# Nanobody mutations at a helix-and-strand surface of a family 2 glycosyltransferase

The nanobody covers a surface of a glycosyltransferase family 2 protein that runs from the N-terminus across neighbouring strands and loops to two helices. Hydrophobic side chains lie there among charged ones. All structures and binding outcomes described here are computed predictions, not measurements.

Target sequence: MISAVIPAYNEEETIADILERTKKFVDEIIVVDDASSDRTSLIARNLATKVIKNNKNLGQLRSLKRGFTFASGEIIVNLDADGEHNPEDIPKLIKPILENKANLVLGKRETVFIRPSERLIDYLVKLKTGIFYDSGTGFRALRRDLALRLKLEGLCVCGILVLEALKLGARITQIPITTNSSKRNRKILWSHIFQLFYVFKEMIYL

Starting nanobody: QVQLQESGGGLVQPGGSLRLSCAASGTSISNHVLGWYRQAPGKERELVASIITKRFSLYAESVEGRFTISRDNVKNTLYLQMNSLKPEDTAMYYCRDWYTESWGQGTQVTVSS

Backbone model:
């Protein structure tokens, strides 16, 4: 069984399309509604297998971790609800897991601008690991047993998810994906500065 | 206890066809990710085909258009129809259930003139 885990916050404009397209490639869709104030949860209940609503806004990282605990599939795909990702790329992300070549597959963003502060995190990870990962990608596939062991201690996934997975012995590969323009404001850079604390912490134990 | 039993292997000439079967017992496979894998002598085990969902199957590039994976939920059996066989398809073929992490014992396919 394949489970999709989709964290969402105020995505009423895009969530229906993402869920309908995702349904073609997975057996189960779990939406984690991060205390949305719009119609996100109402729309999701018509299209998802499960909708888990947080009591308050916990952020994307905590919502993702929570969603992993509700997934029943032996393979988990996670993607964002904002229309940036193309669910039609799901088969490309699952394939290396089925080939037993990877436990974690990152959707590598090749056609969009990535903030310099996010790239800095990726370069620091490269200095430690020898590999340049797109660690801040929101589109990935992983085995459920790995997903359940991730603590996800940080402000965002960037750097942390990859470093934690490596410490757990995960085999990580990357697959190029295409992305769409997002309607979200992408000017939140200060979280990446504070994220460096968590990245350095994880690198010490690597 | 989960058991997977492959059958249908054998010796066949290039261009021939075989149908492999994987009978499952101890579990229902109807909602599981299932796959066929093969291992040639001296090589690593590789994915041949997988049923991912009710509507979606994935194939290795080397077998696409020649092999067809299918499942019979009534017989609790996974199939691999192999057409236009080539010498490069010679391997031990295994079925896998991803939910139980179970492997079958394998069935040999040999393609030679």
């Amino acid at each position: 069984m394949i489970s999709a885990v989709i964290p969402a916050y105020n995505e009423e404009e895009t969530i229906a399309d993402i869920l309908e397209r995702t349904k073609k490639f997975v057996d189960e869709i779990i939406v984690v509604d991060d205390a949305s104030s719009d119609r996100t949860s109402l729309i999701a209940r018509n299209l998802a297998t499960k909708v888990i609503k947080n009591n308050k806004n916990l952020g994307q990282l905590r919502s993702l971790k929570r969603g992993f605990t509700f997934a029943s599939g032996e393979i988990i795909v996670n993607l964002d609800a904002d229309g940036e990702h193309n669910p039609e790329d799901i088969p490309k992300l699952i394939k290396p897991i089925l080939e037993n070549k990877a436990n974690l597959v990152l959707g590598k963003r090749e056609t969009v601008f990535i903030r310099p502060s996010e790239r800095l995190i990726d370069y620091l990870v490269k200095l430690k690991t020898g590999i340049f990962y797109d660690s801040g990608t929101g589109f990935r596939a992983l085995r459920r047993d790995l997903a359940l062991r991730l603590k996800l201690e940080g402000l965002c996934v960037c750097g942390i998810l990859v470093l934690e997975a490596l410490k757990l012995g995960a085999r990580i590969t990357q697959i190029p994906i295409t992305t769409n323009s997002s309607k979200r404001n992408r000017k939140i850079l200060w979280s990446h500065i504070f994220q460096l604390f968590y990245v350095f912490k994880e690198m010490i134990y690597l | 206890q989960v058991q997977l039993q492959e059958s249908g292997g054998g010796l066949v000439q290039p261009g021939g066809s075989l149908r492999l079967s994987c009978a499952a017992s101890g579990t229902s496979i109807s909602n599981h990710v299932l796959g066929w894998y093969r291992q040639a002598p001296g090589k690593e085990r590789e994915l041949v085909a997988s049923i991912i969902t009710k509507r979606f199957s994935l194939y290795a590039e080397s077998v696409e258009g020649r092999f067809t994976i299918s499942r019979d939920n009534v017989k609790n059996t996974l199939y691999l129809q192999m057409n236009s066989l080539k010498p490069e398809d010679t391997a031990m073929y295994y079925c896998r259930d991803w939910y139980t992490e179970s492997w079958g014992q394998g069935t040999q396919v040999t393609v030679s003139s």

Residues are numbered sequentially along each chain, not by an antibody scheme. At the start, CDR1 meets target M1, I2 and E74, and CDR2 reaches from target V26 and D27 to P91 and K95. CDR3 and framework residues Y37 and L47 surround target L98. Every mutation is made in the nanobody, on the running best.

## 1. V33→I/Y99→K

This design outperforms the starting nanobody in silico by a wide margin and becomes the running best. In CDR1, V33 contacts target M1, I2 and E74, with a backbone hydrogen bond to the last, whereas the longer I33 rests on M1 and I75. In CDR3, K99 lies against target E74 as the tyrosine did, without a salt bridge. Better hydrophobic filling or a complementary charge could explain the gain.

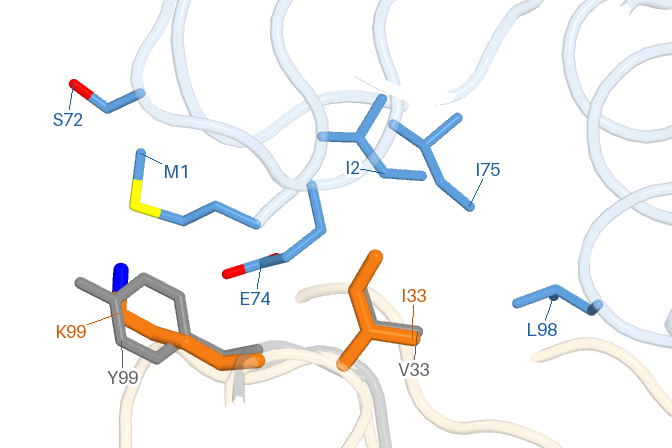
V33→I/Y99→K near target M1, E74 and I75, with old side chains in gray, new ones in orange and target residues in blue. Here and below, any dashes link polar atoms that lie close in one sampled model; the text goes by what most predictions agree on, which may be fewer bonds.

## 2. T53→S/W98→M

The pair outperforms the running best in silico and is carried forward. In CDR2, S53 keeps the threonine's contact with target V26, gives up D27 and hydrogen-bonds to the F25 backbone. In CDR3, M98 touches target I75 and I97 instead of I97 and L98. Binder I33 also regains its hold on target E74, so the smaller side chains may let the loops settle more closely.

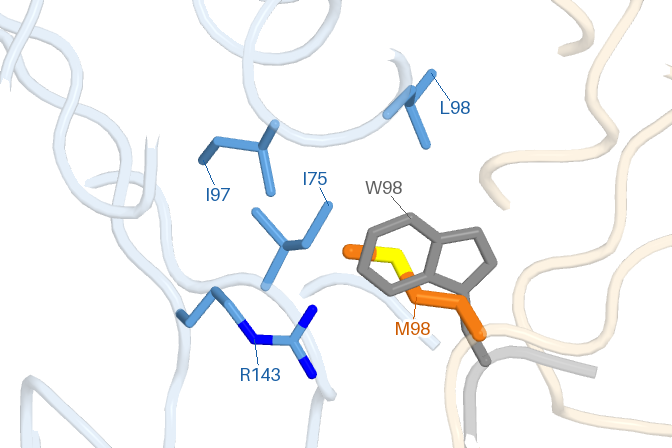
W98→M beside target I75, I97 and L98.

## 3. I52→Y/K99→Y

In silico, this design is level with the running best, which stays. Y52 in CDR2 meets the same target I2, I94 and L98 as the isoleucine, and Y99 still lies on E74. Binder S53 loses its contacts while R55 gains hydrogen bonds to the backbone of target K23 and V26, perhaps an even trade.

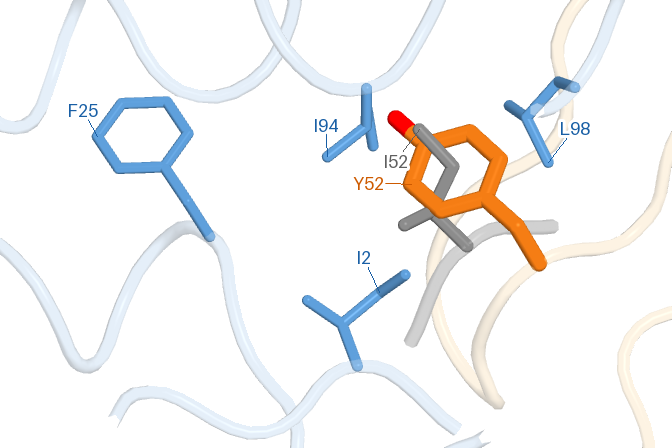
I52→Y among target I2, F25, I94 and L98.

## 4. I52→W/S53→R

These mutations underperform heavily in silico. W52 retains the hydrophobic contacts and adds a hydrogen bond to the target F25 backbone. R53 bonds to the main chain of target K23 and V26 and also to D27, while binder K54 loses its bond to D27. The added contacts do not explain the loss, though two bulky neighbours may strain CDR2.

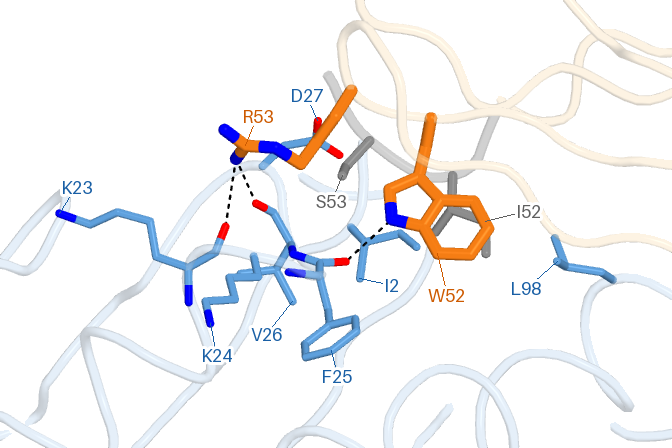
I52→W/S53→R near target I2 and K23 through D27.

## 5. M98→Y/K99→D

The design outperforms the running best in silico and replaces it. Where methionine touched target I75 and I97, Y98 spans E74, I75 and L98 and hydrogen-bonds to R143. A ring with a polar tip plausibly suits this mixed patch. D99 stays against target E74 despite their like charges and adds a hydrogen bond to the M1 backbone. In CDR2, S53 now bonds to the target K24 backbone and I52 reaches P91.

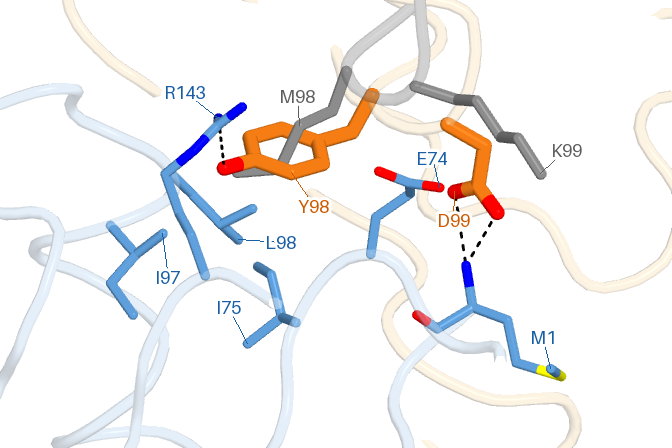
M98→Y/K99→D beside target M1, E74, I75, L98 and R143.

## 6. L58→F/Y98→N

The result is a large underperformance in silico. At the end of CDR2, L58 only grazes target P91 and L98, and F58 rests on K95 instead. N98 keeps target L98 and a backbone hydrogen bond with R143 but gives up E74 and I75. Asparagine is probably too small to cover the patch, although F58 may share the blame.

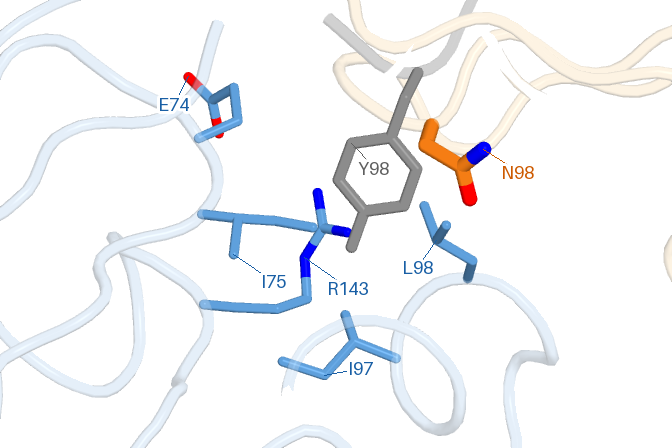
Y98→N near target E74, I75, L98 and R143.

## 7. S53→G/R96→T

Here the design falls far short of the running best in silico. G53 loses the serine's bond to the target K24 backbone and its contacts with F25 and V26, only brushing D27. In CDR3, R96 hydrogen-bonds to the target L98 backbone, while the short T96 finds no lasting partner. Each loop thus appears to lose an anchor.

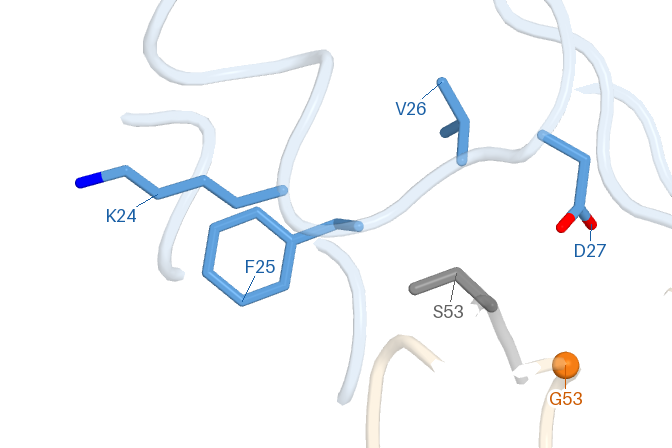
S53→G beside target K24, F25, V26 and D27.

## 8. N31→W/K54→S

The pair performs about as well as the running best in silico and is not kept. W31 in CDR1 preserves the main-chain hydrogen bond to target M1, which needs no particular side chain, and also touches D27. S54 in CDR2 keeps the backbone bond to target D27 and exchanges the lysine's packing for another hydrogen bond.

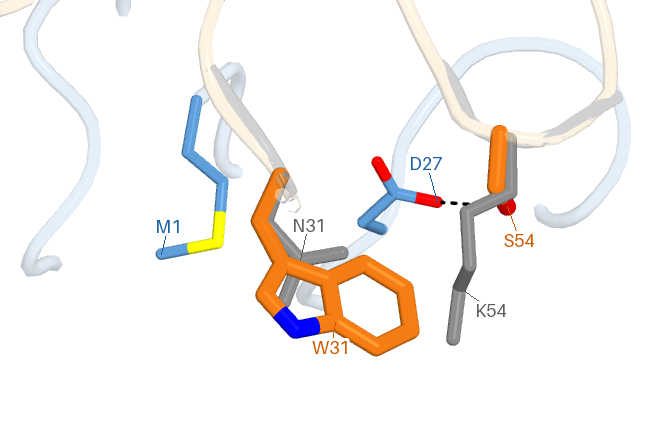
N31→W/K54→S near target M1 and D27.

## 9. I52→L/S53→T

Both changes are conservative, and the design underperforms in silico. L52 adds target I94 to the contacts with I2 and P91, and T53 reproduces those of serine. Binder K54, however, comes away from target D27, suggesting that altered branching shifts the loop.

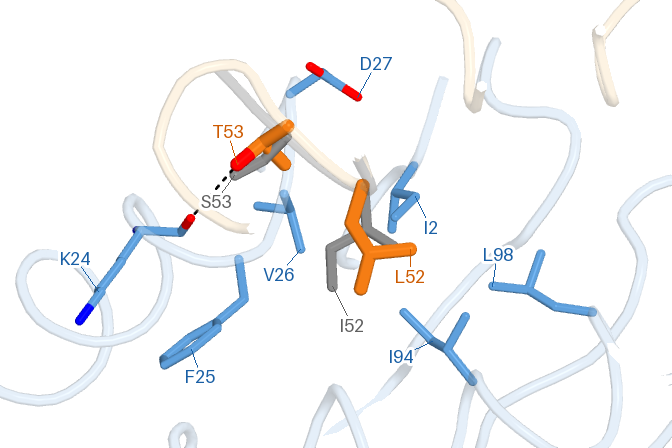
I52→L/S53→T near target I2, K24 through D27, and I94.

## 10. F56→A/L58→F

In silico, this pair underperforms the running best. F56 in CDR2 bridges target K24, F25 and P91, whereas A56 reaches only F25. F58 again lies on target K95, which apparently does not make up for the missing ring.

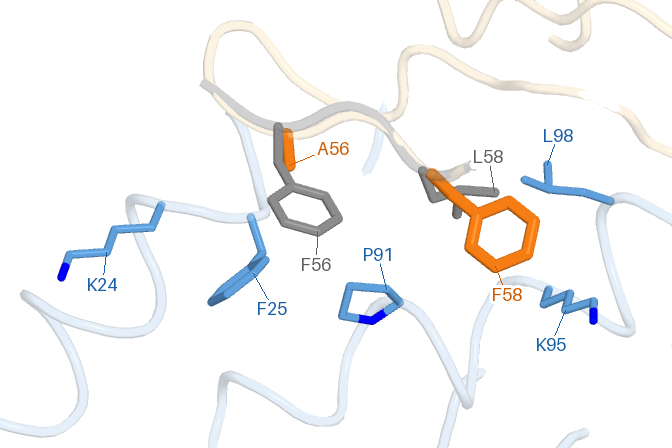
F56→A/L58→F near target K24, F25, P91 and K95.

## 11. S50→M/K54→R

The design underperforms badly in silico. Before mutation, S50 in CDR2 sits at the edge of target L98 and K54 holds D27. The variant cannot be placed reliably on the target, so its contacts are unknown. Methionine may be too large for position 50, but this is conjecture.

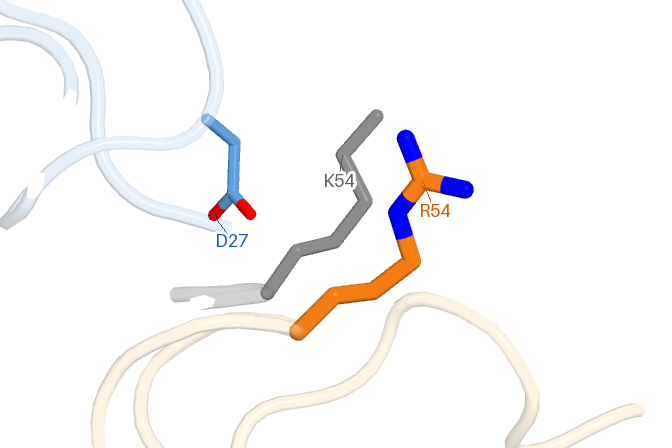
K54→R with target D27.

## 12. S53→T/K54→S

This combination trails far behind the running best in silico. T53 contacts target V26 and D27 but lacks the serine's bond to the K24 backbone, and S54 loses hold of D27. Because K54→S is tolerated in design 8 and S53→T also accompanies a loss in design 9, the threonine is the likelier cause, though neither is tested alone.

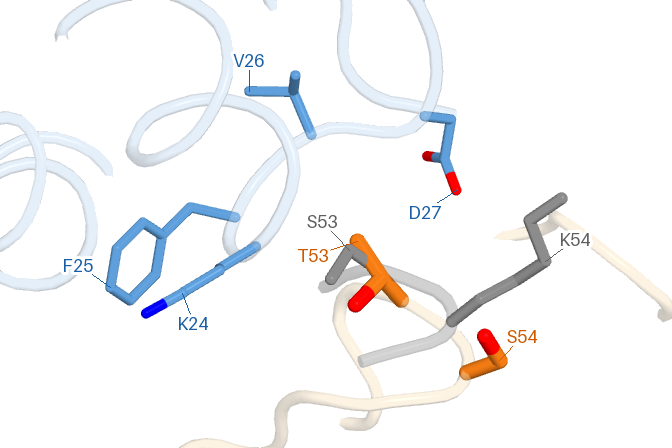
S53→T/K54→S along target K24, F25, V26 and D27.

## 13. F56→R/L58→Q

A steep underperformance follows in silico. F56 had covered target K24, F25 and P91, with L58 close to P91 and L98, and no dependable binding geometry emerges for the variant. Polar replacements are probably a poor match for this largely hydrophobic stretch.

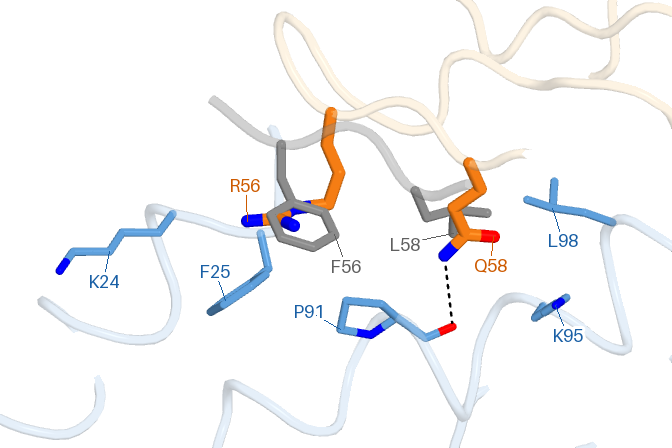
F56→R/L58→Q with target K24, F25, P91, K95 and L98.

## 14. I52→Y/L58→Y

The two tyrosines underperform by a wide margin in silico. Y52 trades target P91 for I94 and L98 while keeping I2, and Y58 moves onto K95. Binder S53 loses its bond to target K24, and like charges approach: binder R96 with target R143, and binder D99 with target E74. Since Y52 is tolerated in design 3, the trouble may come from Y58 or the changed background.

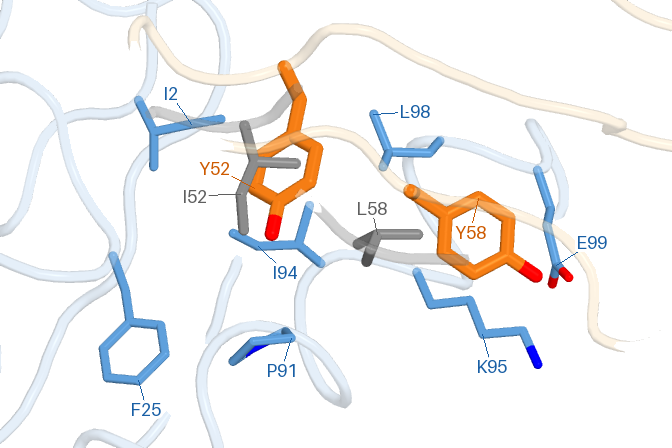
I52→Y/L58→Y near target I2, P91, I94, K95 and L98.

## 15. L58→R/R96→N

Against the running best, this design underperforms severely in silico. It removes the leucine near target P91 and L98 and the arginine that bonds to the L98 backbone, and its position on the target is uncertain. R58 may be repelled by the lysines of that helix, and N96 may be too short to reach it.

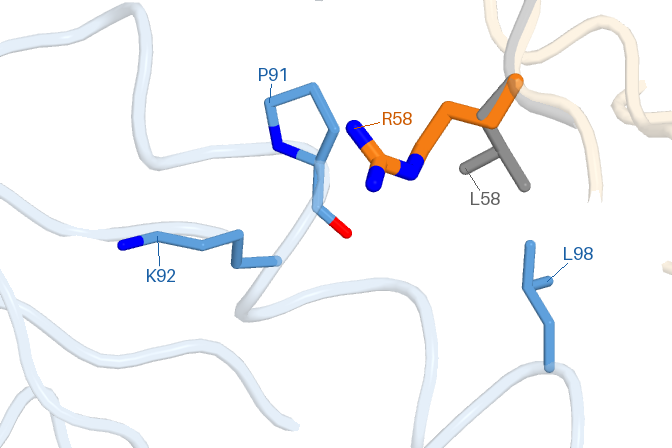
L58→R near target P91, K92 and L98, with the variant superimposed on the running best's pose.

## 16. R55→I/F56→W

In silico, the pair strongly underperforms. In CDR2, I55 moves from the arginine's partner, target K24, to F25, V26 and D27. W56 keeps target F25 and P91, adds I94 and bonds to the F25 backbone, but leaves K24. Binder S53 also loses its K24 bond, so the new packing seems to displace the loop.

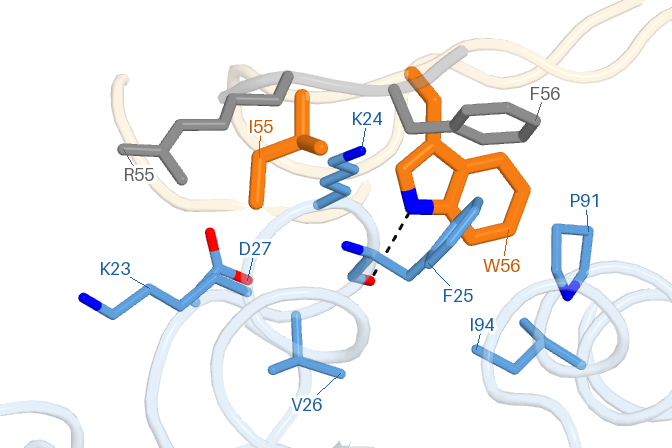
R55→I/F56→W near target K24 through D27, P91 and I94.

## 17. R55→K/Y98→R

The design greatly underperforms the running best in silico. K55 lies on target K24 as arginine did. R98 forms a salt bridge with target E74, hydrogen-bonds to N100 and the I97 backbone, and touches I97 and L98. However, it leaves I75 and brings a positive charge close to R143, where tyrosine made a hydrogen bond. That repulsion may outweigh the new bonds.

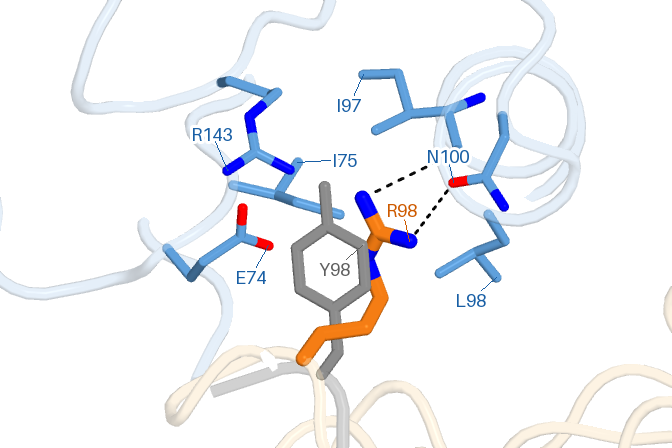
Y98→R among target E74, I75, I97, N100 and R143.

## The best design

Design 5 is the best overall, carrying V33→I/T53→S/W98→Y/Y99→D relative to the start. It far outperforms the starting nanobody in silico, and its interface is predicted with confidence.

Final nanobody: QVQLQESGGGLVQPGGSLRLSCAASGTSISNHILGWYRQAPGKERELVASIISKRFSLYAESVEGRFTISRDNVKNTLYLQMNSLKPEDTAMYYCRDYDTESWGQGTQVTVSS

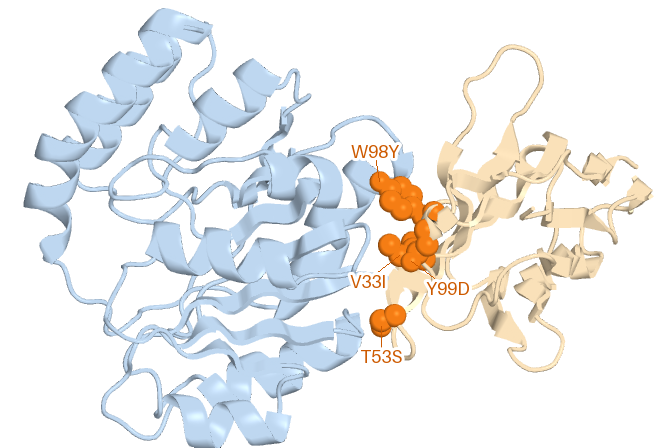
The final complex, with the target in pale blue, the nanobody in pale orange and side chains that differ from the start as orange spheres.

## What the predictions favor

Because mutations come in pairs, preferences at single positions are inferences. The predictions favor hydrophobic coverage from binder I33 on target M1, I2 and I75, from I52 on I2 and P91, and from F56 on K24, F25 and P91. A small hydroxyl-bearing residue, serine, suits position 53 against the target K24–V26 backbone. Tyrosine at 98 covers target I75 and L98 while bonding to R143.

Polar anchors complete the interface: binder Y37 and R96 bond to the target L98 backbone, D99 bonds to the M1 backbone, and E101 pairs with R143. Positions 31 and 99 appear comparatively tolerant.

The predictions disfavor threonine, glycine or arginine at 53, asparagine or arginine at 98, shortening R96, and replacing F56 or L58. Extra contacts bring no predicted benefit when they come with a displaced CDR2 or a positive charge beside target R143.